The target is an SCP2 domain-containing protein from Streptomyces.

Its sequence: MAVDVQKWFNEDFGAGLGRHAEEVRKVGYKYQVNITGYGGGEWWVDTSALRVEQGSPGGADVTITMDSSTFAEVYDNPSQAMTRGFFAGHIKVIGSDSGKFADLLQLAKQ

Our starting nanobody, numbered straight along the chain rather than by an antibody scheme: EVQLVESGGGLVQPGGSLTLSCAASGFSVSDYASAWYRQAPGKKRELVAAIFRSWSTSQMDSVKGRFTISRDNAKNSVYLQMNSLRAEDTAVYYCARVIQSDSGPISWGQGTLVTVSS

Here is the predicted structure of the unmutated complex.
């Protein structure tokens, strides 16, 4: 299933995080998410503030980089595709995420 | 002197169980994501299961519900519990780790053979 990266990050992701505020705040990380390629961009995800904003302000706990086709796979099957992409070199992770980003995606889709 | 030494492979009947062990030296398993891979004859080496620094785990669909990865920081070891084994699980199994701040490079052990046969 195709995901609209711009719509997801600019609208749906933040709305989803807000629906699960208590669980999301327990993550406590600030993420920089960089989606390269067609329809991509840079997004800041603040799990304490429940905000997803376009940009790259610096100071993230975890930086995640992948292309838009890889993100489509991650969107469809977050845990399996994040793991496969990380070990295959398609997803670059700076910092220690340890699967929490995949959990955030699953929560926000509910 | 980073070393990953796999053990526990062997011949097992379909439906049986095995536990694979990976003893690490030269680094602490608590500092890196670890994984098990396998390579069947004529096939590419494929990811089977992973355990992250956070203790979260992931299993690929082909083994989900049957294989469990775990880590014992005190013994500096990673394990793969394999249940309900099938002929298609026959492969050389490799323990691996990655640099935690990046998606590579991966360090490998020498492998341990698992044969599932009647």
């Amino acid at each position: 299933m195709a995901v609209d990266v711009q719509k997801w990050f600019n609208e749906d992701f933040g709305a989803g995080l807000g629906r699960h505020a208590e669980e999301v705040r327990k993550v406590g990380y600030k993420y920089q998410v960089n989606i390269t390629g067609y329809g991509g961009g840079e997004w800041w995800v603040d799990t304490s503030a429940l905000r997803v904003e376009q940009g790259s302000p610096g100071g993230a706990d975890v930086t995640i980089t992948m292309d838009s086709s890889t993100f489509a796979e991650v969107y469809d099957n977050p845990s399996q595709a994040m793991t496969r992409g990380f070990f295959a070199g398609h997803i670059k992770v700076i910092g220690s995420d340890s699967g929490k980003f995949a959990d955030l995606l699953q929560l926000a889709k509910q | 002197e980073v070393q990953l030494v796999e053990s526990g492979g062997g011949l097992v009947q379909p439906g049986g169980s095995l536990t694979l062990s990976c003893a690490a030296s030269g680094f602490s398993v608590s500092d890196y994501a670890s994984a098990w891979y396998r390579q069947a004859p004529g096939k590419k080496r494929e990811l089977v299961a992973a355990i992250f620094r956070s203790w979260s785990t992931s299993q690929m669909d082909s083994v989900k519900g049957r294989f469990t990865i775990s880590r014992d920081n005190a013994k500096n070891s990673v394990y793969l519990q394999m249940n309900s084994l099938r002929a298609e699980d026959t492969a050389v199994y490799y323990c691996a780790r990655v640099i935690q701040s990046d998606s590579g490079p991966i360090s490998w052990g020498q492998g341990t053979l698992v044969t599932v046969s009647s």

Structures and binding changes here are computed, not measured, and each outcome reflects how a model rates that variant's interface.

We begin in the nanobody's CDR2 loop, with S to D at position 58. It probably underperforms the starting design in silico. The serine rests against the target's T83 and hydrogen-bonds to it, whereas with aspartate the model cannot place the binder reliably. A negative charge may be hard to accommodate so close to the target's surface. The starting design remains our template, the best design so far and the one that receives the next swap.

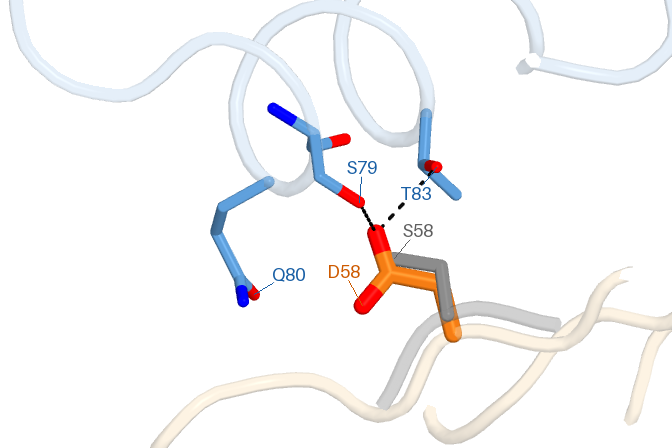
S to D at position 58, with the old side chain in gray, the new one in orange, and the target's S79, Q80 and T83 in blue. Each close-up shows one of several predicted models, with close polar atoms joined by dashes; a bond that most other predictions lack is treated as absent in the text.

Round two moves to CDR1, with A to L at position 33, and predicted affinity falls. The alanine's methyl group lies against F86 and F87, neighbouring aromatic residues on a target helix. The leucine variant has no dependable pose to inspect, but both side chains are hydrophobic, so the likely difficulty is leucine's extra size.

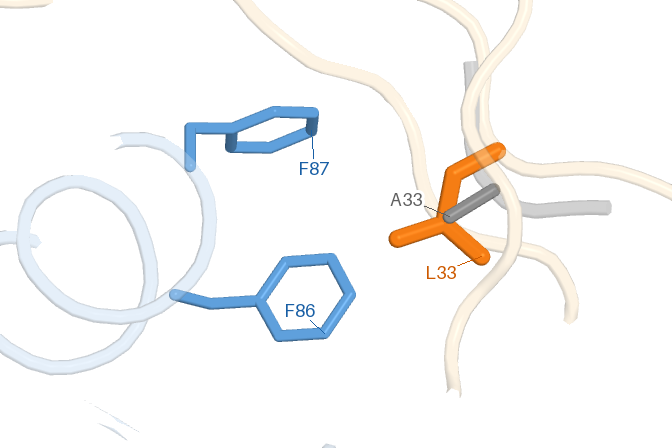
A to L at position 33, beside the target's F86 and F87.

In round three, the swap is D to N at position 102, in CDR3. It underperforms the template in silico by a wide margin. The aspartate leans on the target's K92, and its backbone hydrogen-bonds to the backbone of V93 on the same target strand. Asparagine has almost the same shape, yet the binder's placement becomes uncertain. That suggests the negative charge matters next to the positive lysine.

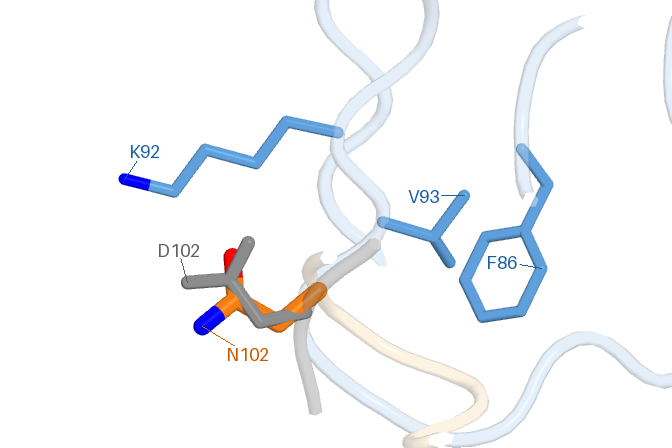
D to N at position 102, laid onto the template's pose, with the target's F86, K92 and V93.

Round four takes F to L at position 52, in CDR2, and predicted affinity drops sharply. The phenylalanine ring sits against the target's T83 and F87, and without it no clear binding arrangement emerges. Leucine is still hydrophobic, but it is smaller and has no flat aromatic face, so it presumably covers this part of the helix less well.

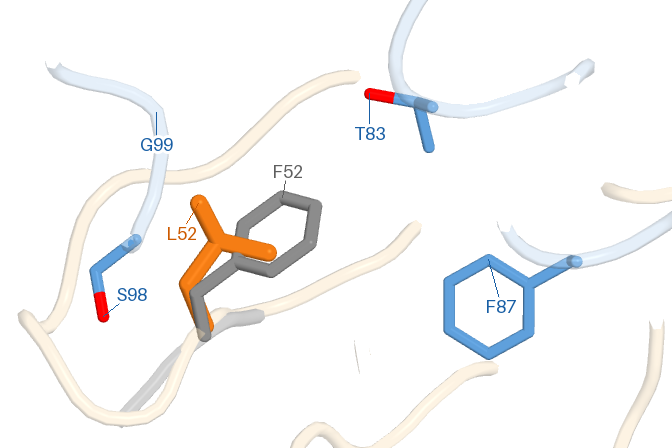
F to L at position 52, overlaid on the template's pose, with the target's T83, F87, S98 and G99.

For round five we have S to N at position 58, which outperforms the template in silico. Where serine hydrogen-bonds only to the target's T83, asparagine keeps that bond and also reaches S79, bonding to both its side chain and its backbone. Elsewhere, the backbone of the binder's Q59 gains a hydrogen bond to the target's Q80, and the binder's S103 settles against the target's K92.

Compare this with the aspartate we saw here. The two are about the same size, but asparagine is neutral and its amide can donate hydrogen bonds as well as accept them, which plausibly suits this polar patch. N58 is carried forward.

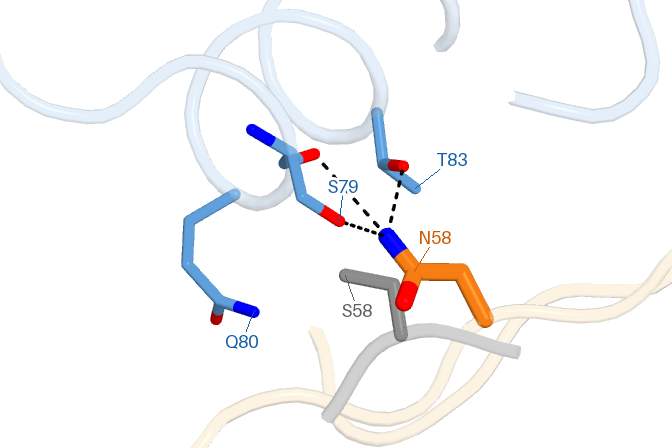
S to N at position 58, among the target's S79, Q80 and T83.

Round six brings I to L at position 106, in CDR3. Predicted affinity rises. Both side chains lie against the target's F87, so the contacts alone do not explain the difference. These residues are isomers, and leucine branches one carbon farther from the backbone, which may let it meet the ring more comfortably. The template now holds N58 and L106.

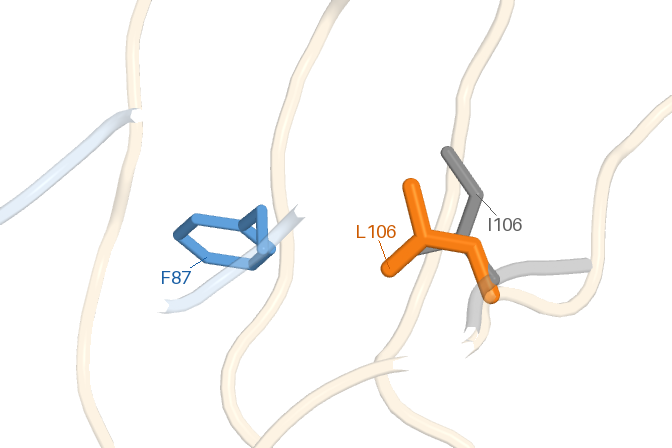
I to L at position 106, next to the target's F87.

With D to R at position 102, in round seven, predicted affinity falls steeply. In this template, the aspartate's steady contact is its backbone hydrogen bond with the target's V93, and the arginine variant cannot be positioned with any certainty. Arginine has the same backbone atoms, so suspicion falls on its long, positive side chain, which would sit near the target's equally positive K92.

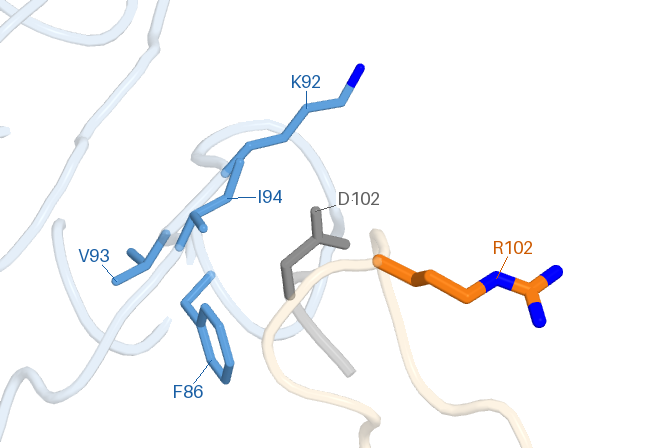
D to R at position 102, with the target's F86, K92, V93 and I94.

Round eight is V to S at position 98, also in CDR3, and the variant heavily underperforms in silico. Valine touches both F86 and F87 of the target, while serine keeps only F86. The binder's S54 does come up against the target's D97 and hydrogen-bond to it, but that evidently does not compensate. A small hydroxyl side chain seems a poor substitute for a hydrophobic one beside these rings.

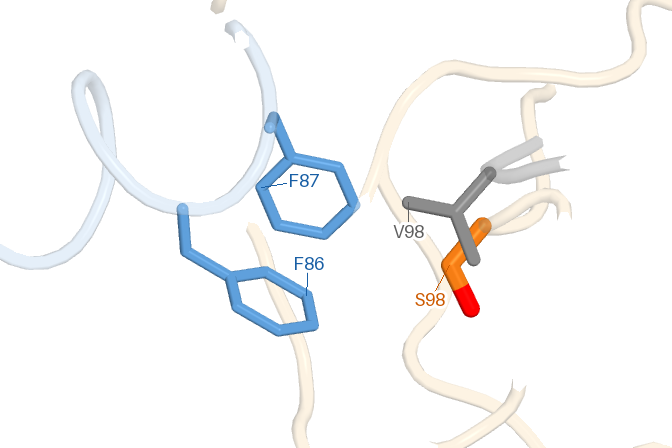
V to S at position 98, alongside the target's F86 and F87.

Back in CDR2, round nine tries A to M at position 50. The result is a large fall in predicted affinity. Alanine sits directly against the target's F87, and with methionine the model finds no convincing fit. As at position 33, there may be room for a methyl group and little more.

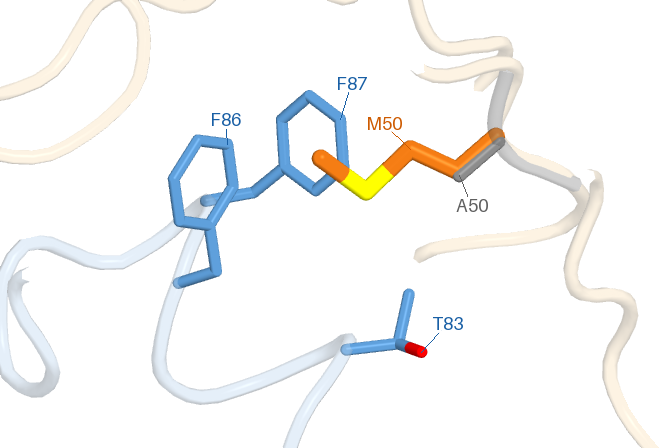
A to M at position 50, laid onto the template's pose, with the target's T83, F86 and F87.

Round ten repeats F to L at position 52, now on the template with N58 and L106. It underperforms in silico, and this time we have a pose to read. Phenylalanine spans the target's T83, F86 and F87, while leucine reaches only F87. Although the binder's D61 gains a hydrogen bond to the target's Q80, the result supports our earlier inference that the ring's breadth is valuable.

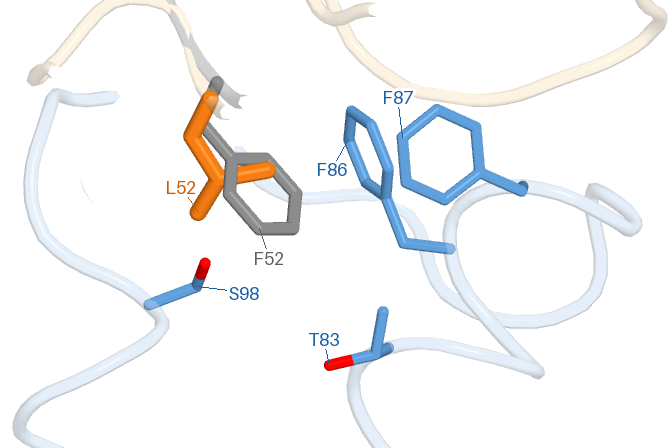
F to L at position 52, near the target's T83, F86, F87 and S98.

In round eleven, S to G at position 103, in CDR3, outperforms the template in silico. The serine only grazes the target's F86, G89, I91 and K92, and glycine brushes the same residues apart from G89, so direct contacts offer no explanation. Glycine takes less room and allows backbone angles that other residues resist, which might help the loop settle against the target. G103 joins N58 and L106 in the template.

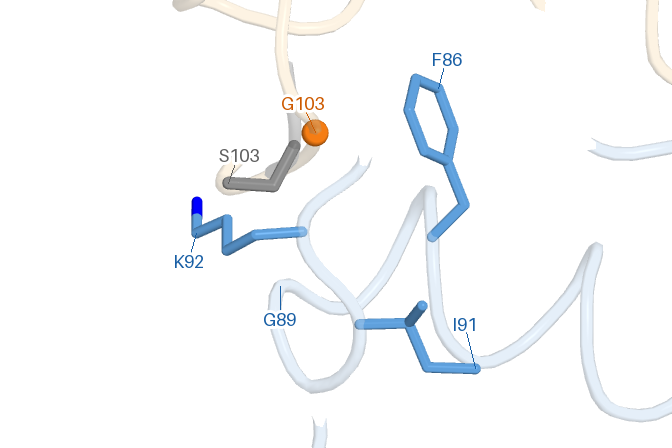
S to G at position 103, with the target's F86, G89, I91 and K92.

Round twelve makes the swap V to F at position 98, and predicted affinity falls a long way. The new ring still meets the target's F86 and F87, but look at the rest of the loop. Backbone hydrogen bonds disappear between the binder's D102 and the target's V93, and between the binder's G104 and the target's F86. The binder's S54 gains the same contacts with the target's D97 as in round eight. The bulkier residue probably pushes CDR3 out of position, so size seems to count here along with hydrophobicity.

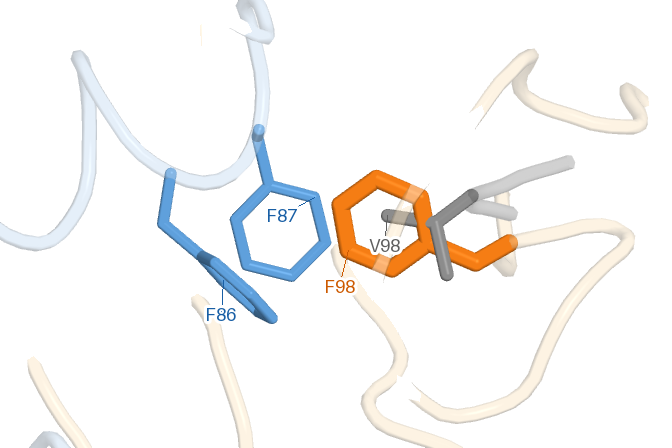
V to F at position 98, beside the target's F86 and F87.

Round thirteen, S to M at position 101, leaves predicted affinity about level. Either side chain at this CDR3 site merely skims the target's F86 and V93, which is probably why quite different chemistry has so little effect. The template keeps its serine.

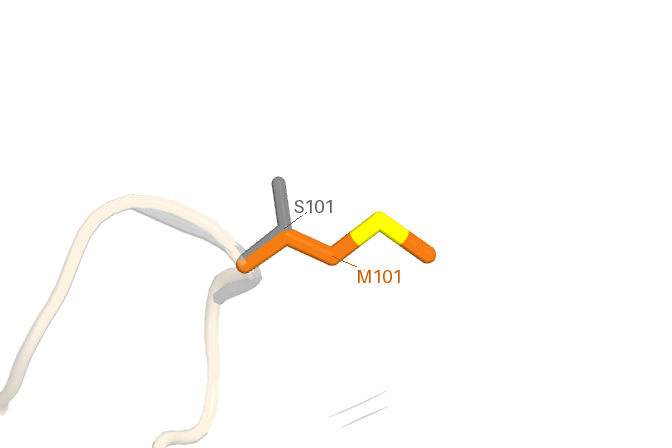
S to M at position 101, with no target residue close enough to be drawn.

Farther along the loop, round fourteen gives us G to L at position 104. In silico, it underperforms badly. This glycine works through its main chain, which hydrogen-bonds to the backbone of the target's F86 and also to the target's K92. With leucine, the binder has no trustworthy placement. Such a close approach may leave no space for a large side chain, or may require a bend that glycine makes more easily.

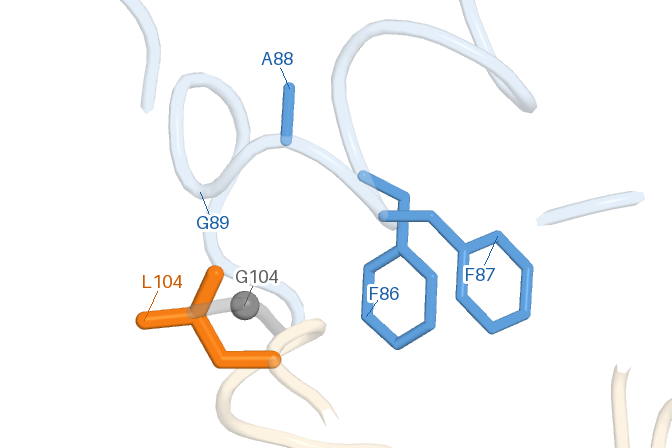
G to L at position 104, with the target's F86, F87, A88 and G89.

Round fifteen is D to Y at position 102, and predicted affinity plunges. In the current template, aspartate lies against the target's K92 and forms a salt bridge with it. Tyrosine still touches K92, keeps the backbone bond to V93 and adds contact with the target's I94, while the binder's N58 comes to rest on the target's T83. What goes missing is the salt bridge. Asparagine, arginine and tyrosine all remove the negative charge and all fare far worse, so charge is the simplest common explanation.

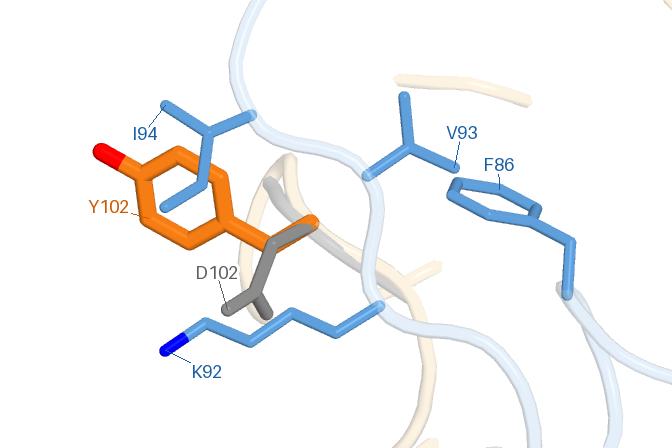
D to Y at position 102, among the target's F86, K92, V93 and I94.

We return to CDR1 for round sixteen, with A to Y at position 35. This variant greatly underperforms the template in silico. Here is another alanine nestled against the target's F87, and once it is replaced the model loses confidence in the complex. Tyrosine's ring most likely claims space that the target's ring needs.

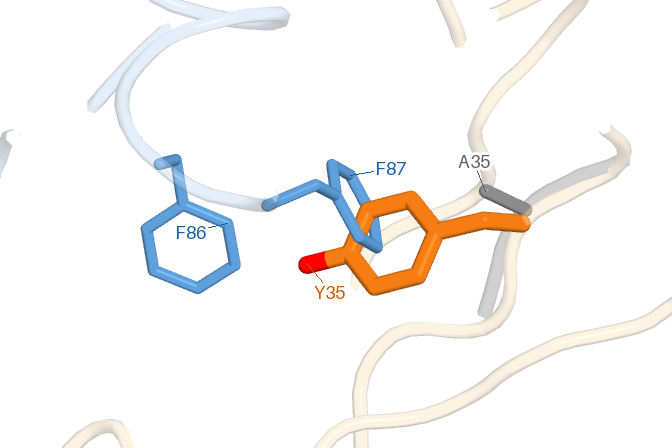
A to Y at position 35, overlaid on the template's pose, with the target's F86 and F87.

In round seventeen, the swap is Q to V at position 59, in CDR2, and predicted affinity is essentially unchanged. The glutamine hydrogen-bonds to the target's Q80 through its backbone, whereas valine makes only glancing contact there. The binder's F52 also loses touch with the target's T83, but the binder's D61 gains a hydrogen bond to Q80. These shifts may roughly cancel, and Q59 stays in the template.

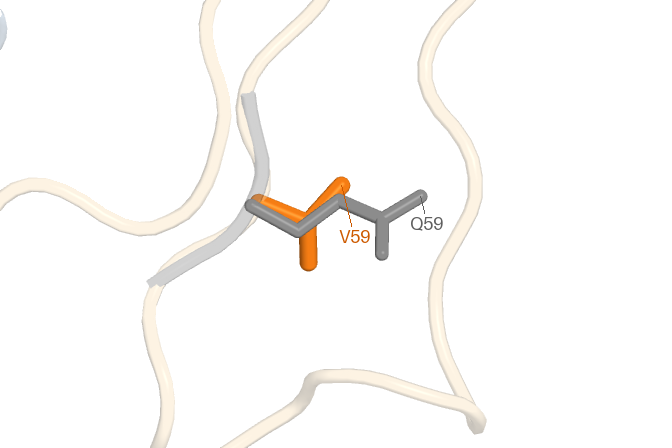
Q to V at position 59, with no target residue near enough to show.

Round eighteen takes P to L at position 105, in CDR3. Predicted affinity falls markedly. The proline has no lasting contact with the target, leucine only brushes the target's F87, and the backbone of the binder's G103 even gains a hydrogen bond to the target's K92. None of that accounts for the fall. One possibility is that proline's rigid ring holds the loop in a shape that serves its neighbours, G104 and L106.

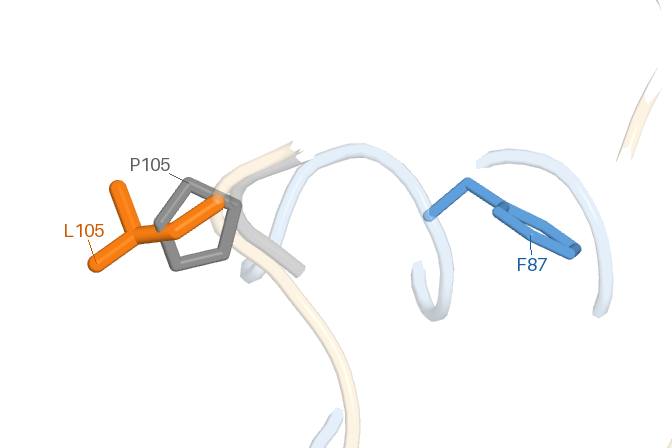
P to L at position 105, near the target's F87.

Next door, round nineteen tries L to V at position 106, which underperforms in silico by a large margin. Leucine rests on the target's F87, while the valine variant yields no reliable pose. Valine is a carbon shorter and, like isoleucine, branches right beside the backbone. Taken together, the three residues suggest that both reach and shape matter in meeting this ring.

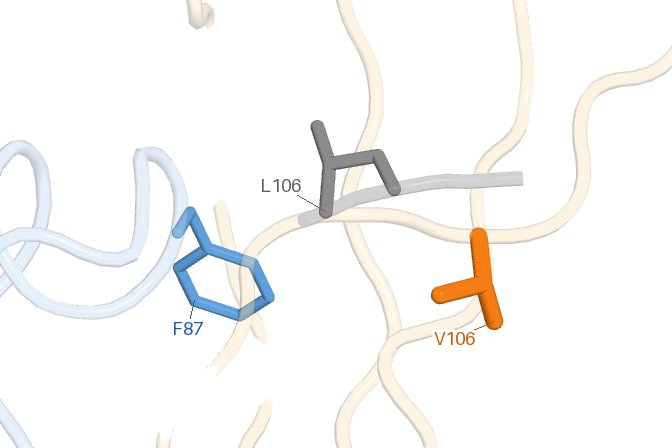
L to V at position 106, beside the target's F87.

The best design overall is the template from round eleven. It combines S to N at position 58, S to G at position 103 and I to L at position 106. It far outperforms the starting design in silico, and its interface is predicted with confidence.

Its sequence: EVQLVESGGGLVQPGGSLTLSCAASGFSVSDYASAWYRQAPGKKRELVAAIFRSWSTNQMDSVKGRFTISRDNAKNSVYLQMNSLRAEDTAVYYCARVIQSDGGPLSWGQGTLVTVSS

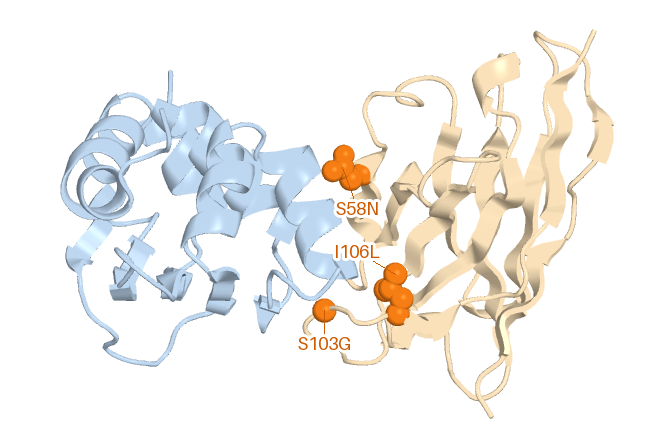
The whole final complex, with the target in pale blue, the binder in pale orange, and the side chains that differ from the start as orange spheres.

So what does this target want from a binder? Above all, the predictions favor a closely fitted hydrophobic cradle for its F86 and F87. On the binder, that means small alanines at 33, 35 and 50, a broad aromatic ring at 52, a compact valine at 98 and a leucine at 106.

Beside the cradle, they favor a neutral amide at binder position 58, able to hydrogen-bond with the target's S79 and T83. The binder's framework residues L47 and M60 lie along the same helix, and the backbones of its Q59 and D61 bond to the target's Q80, though of these only position 59 is tested. In CDR3, the predictions favor a negative charge at 102 facing the target's K92, glycines at 103 and 104, and proline at 105, a stretch whose backbone pairs with the target's V93 and F86. Positions 59 and 101 each tolerate the one swap tried.

The things to avoid, by these predictions, are bulk in place of the cradle's alanines or G104, smaller side chains at 52 or 106, a polar or oversized residue at 98, loss of the charge at 102 or the proline at 105, and probably a negative charge at 58.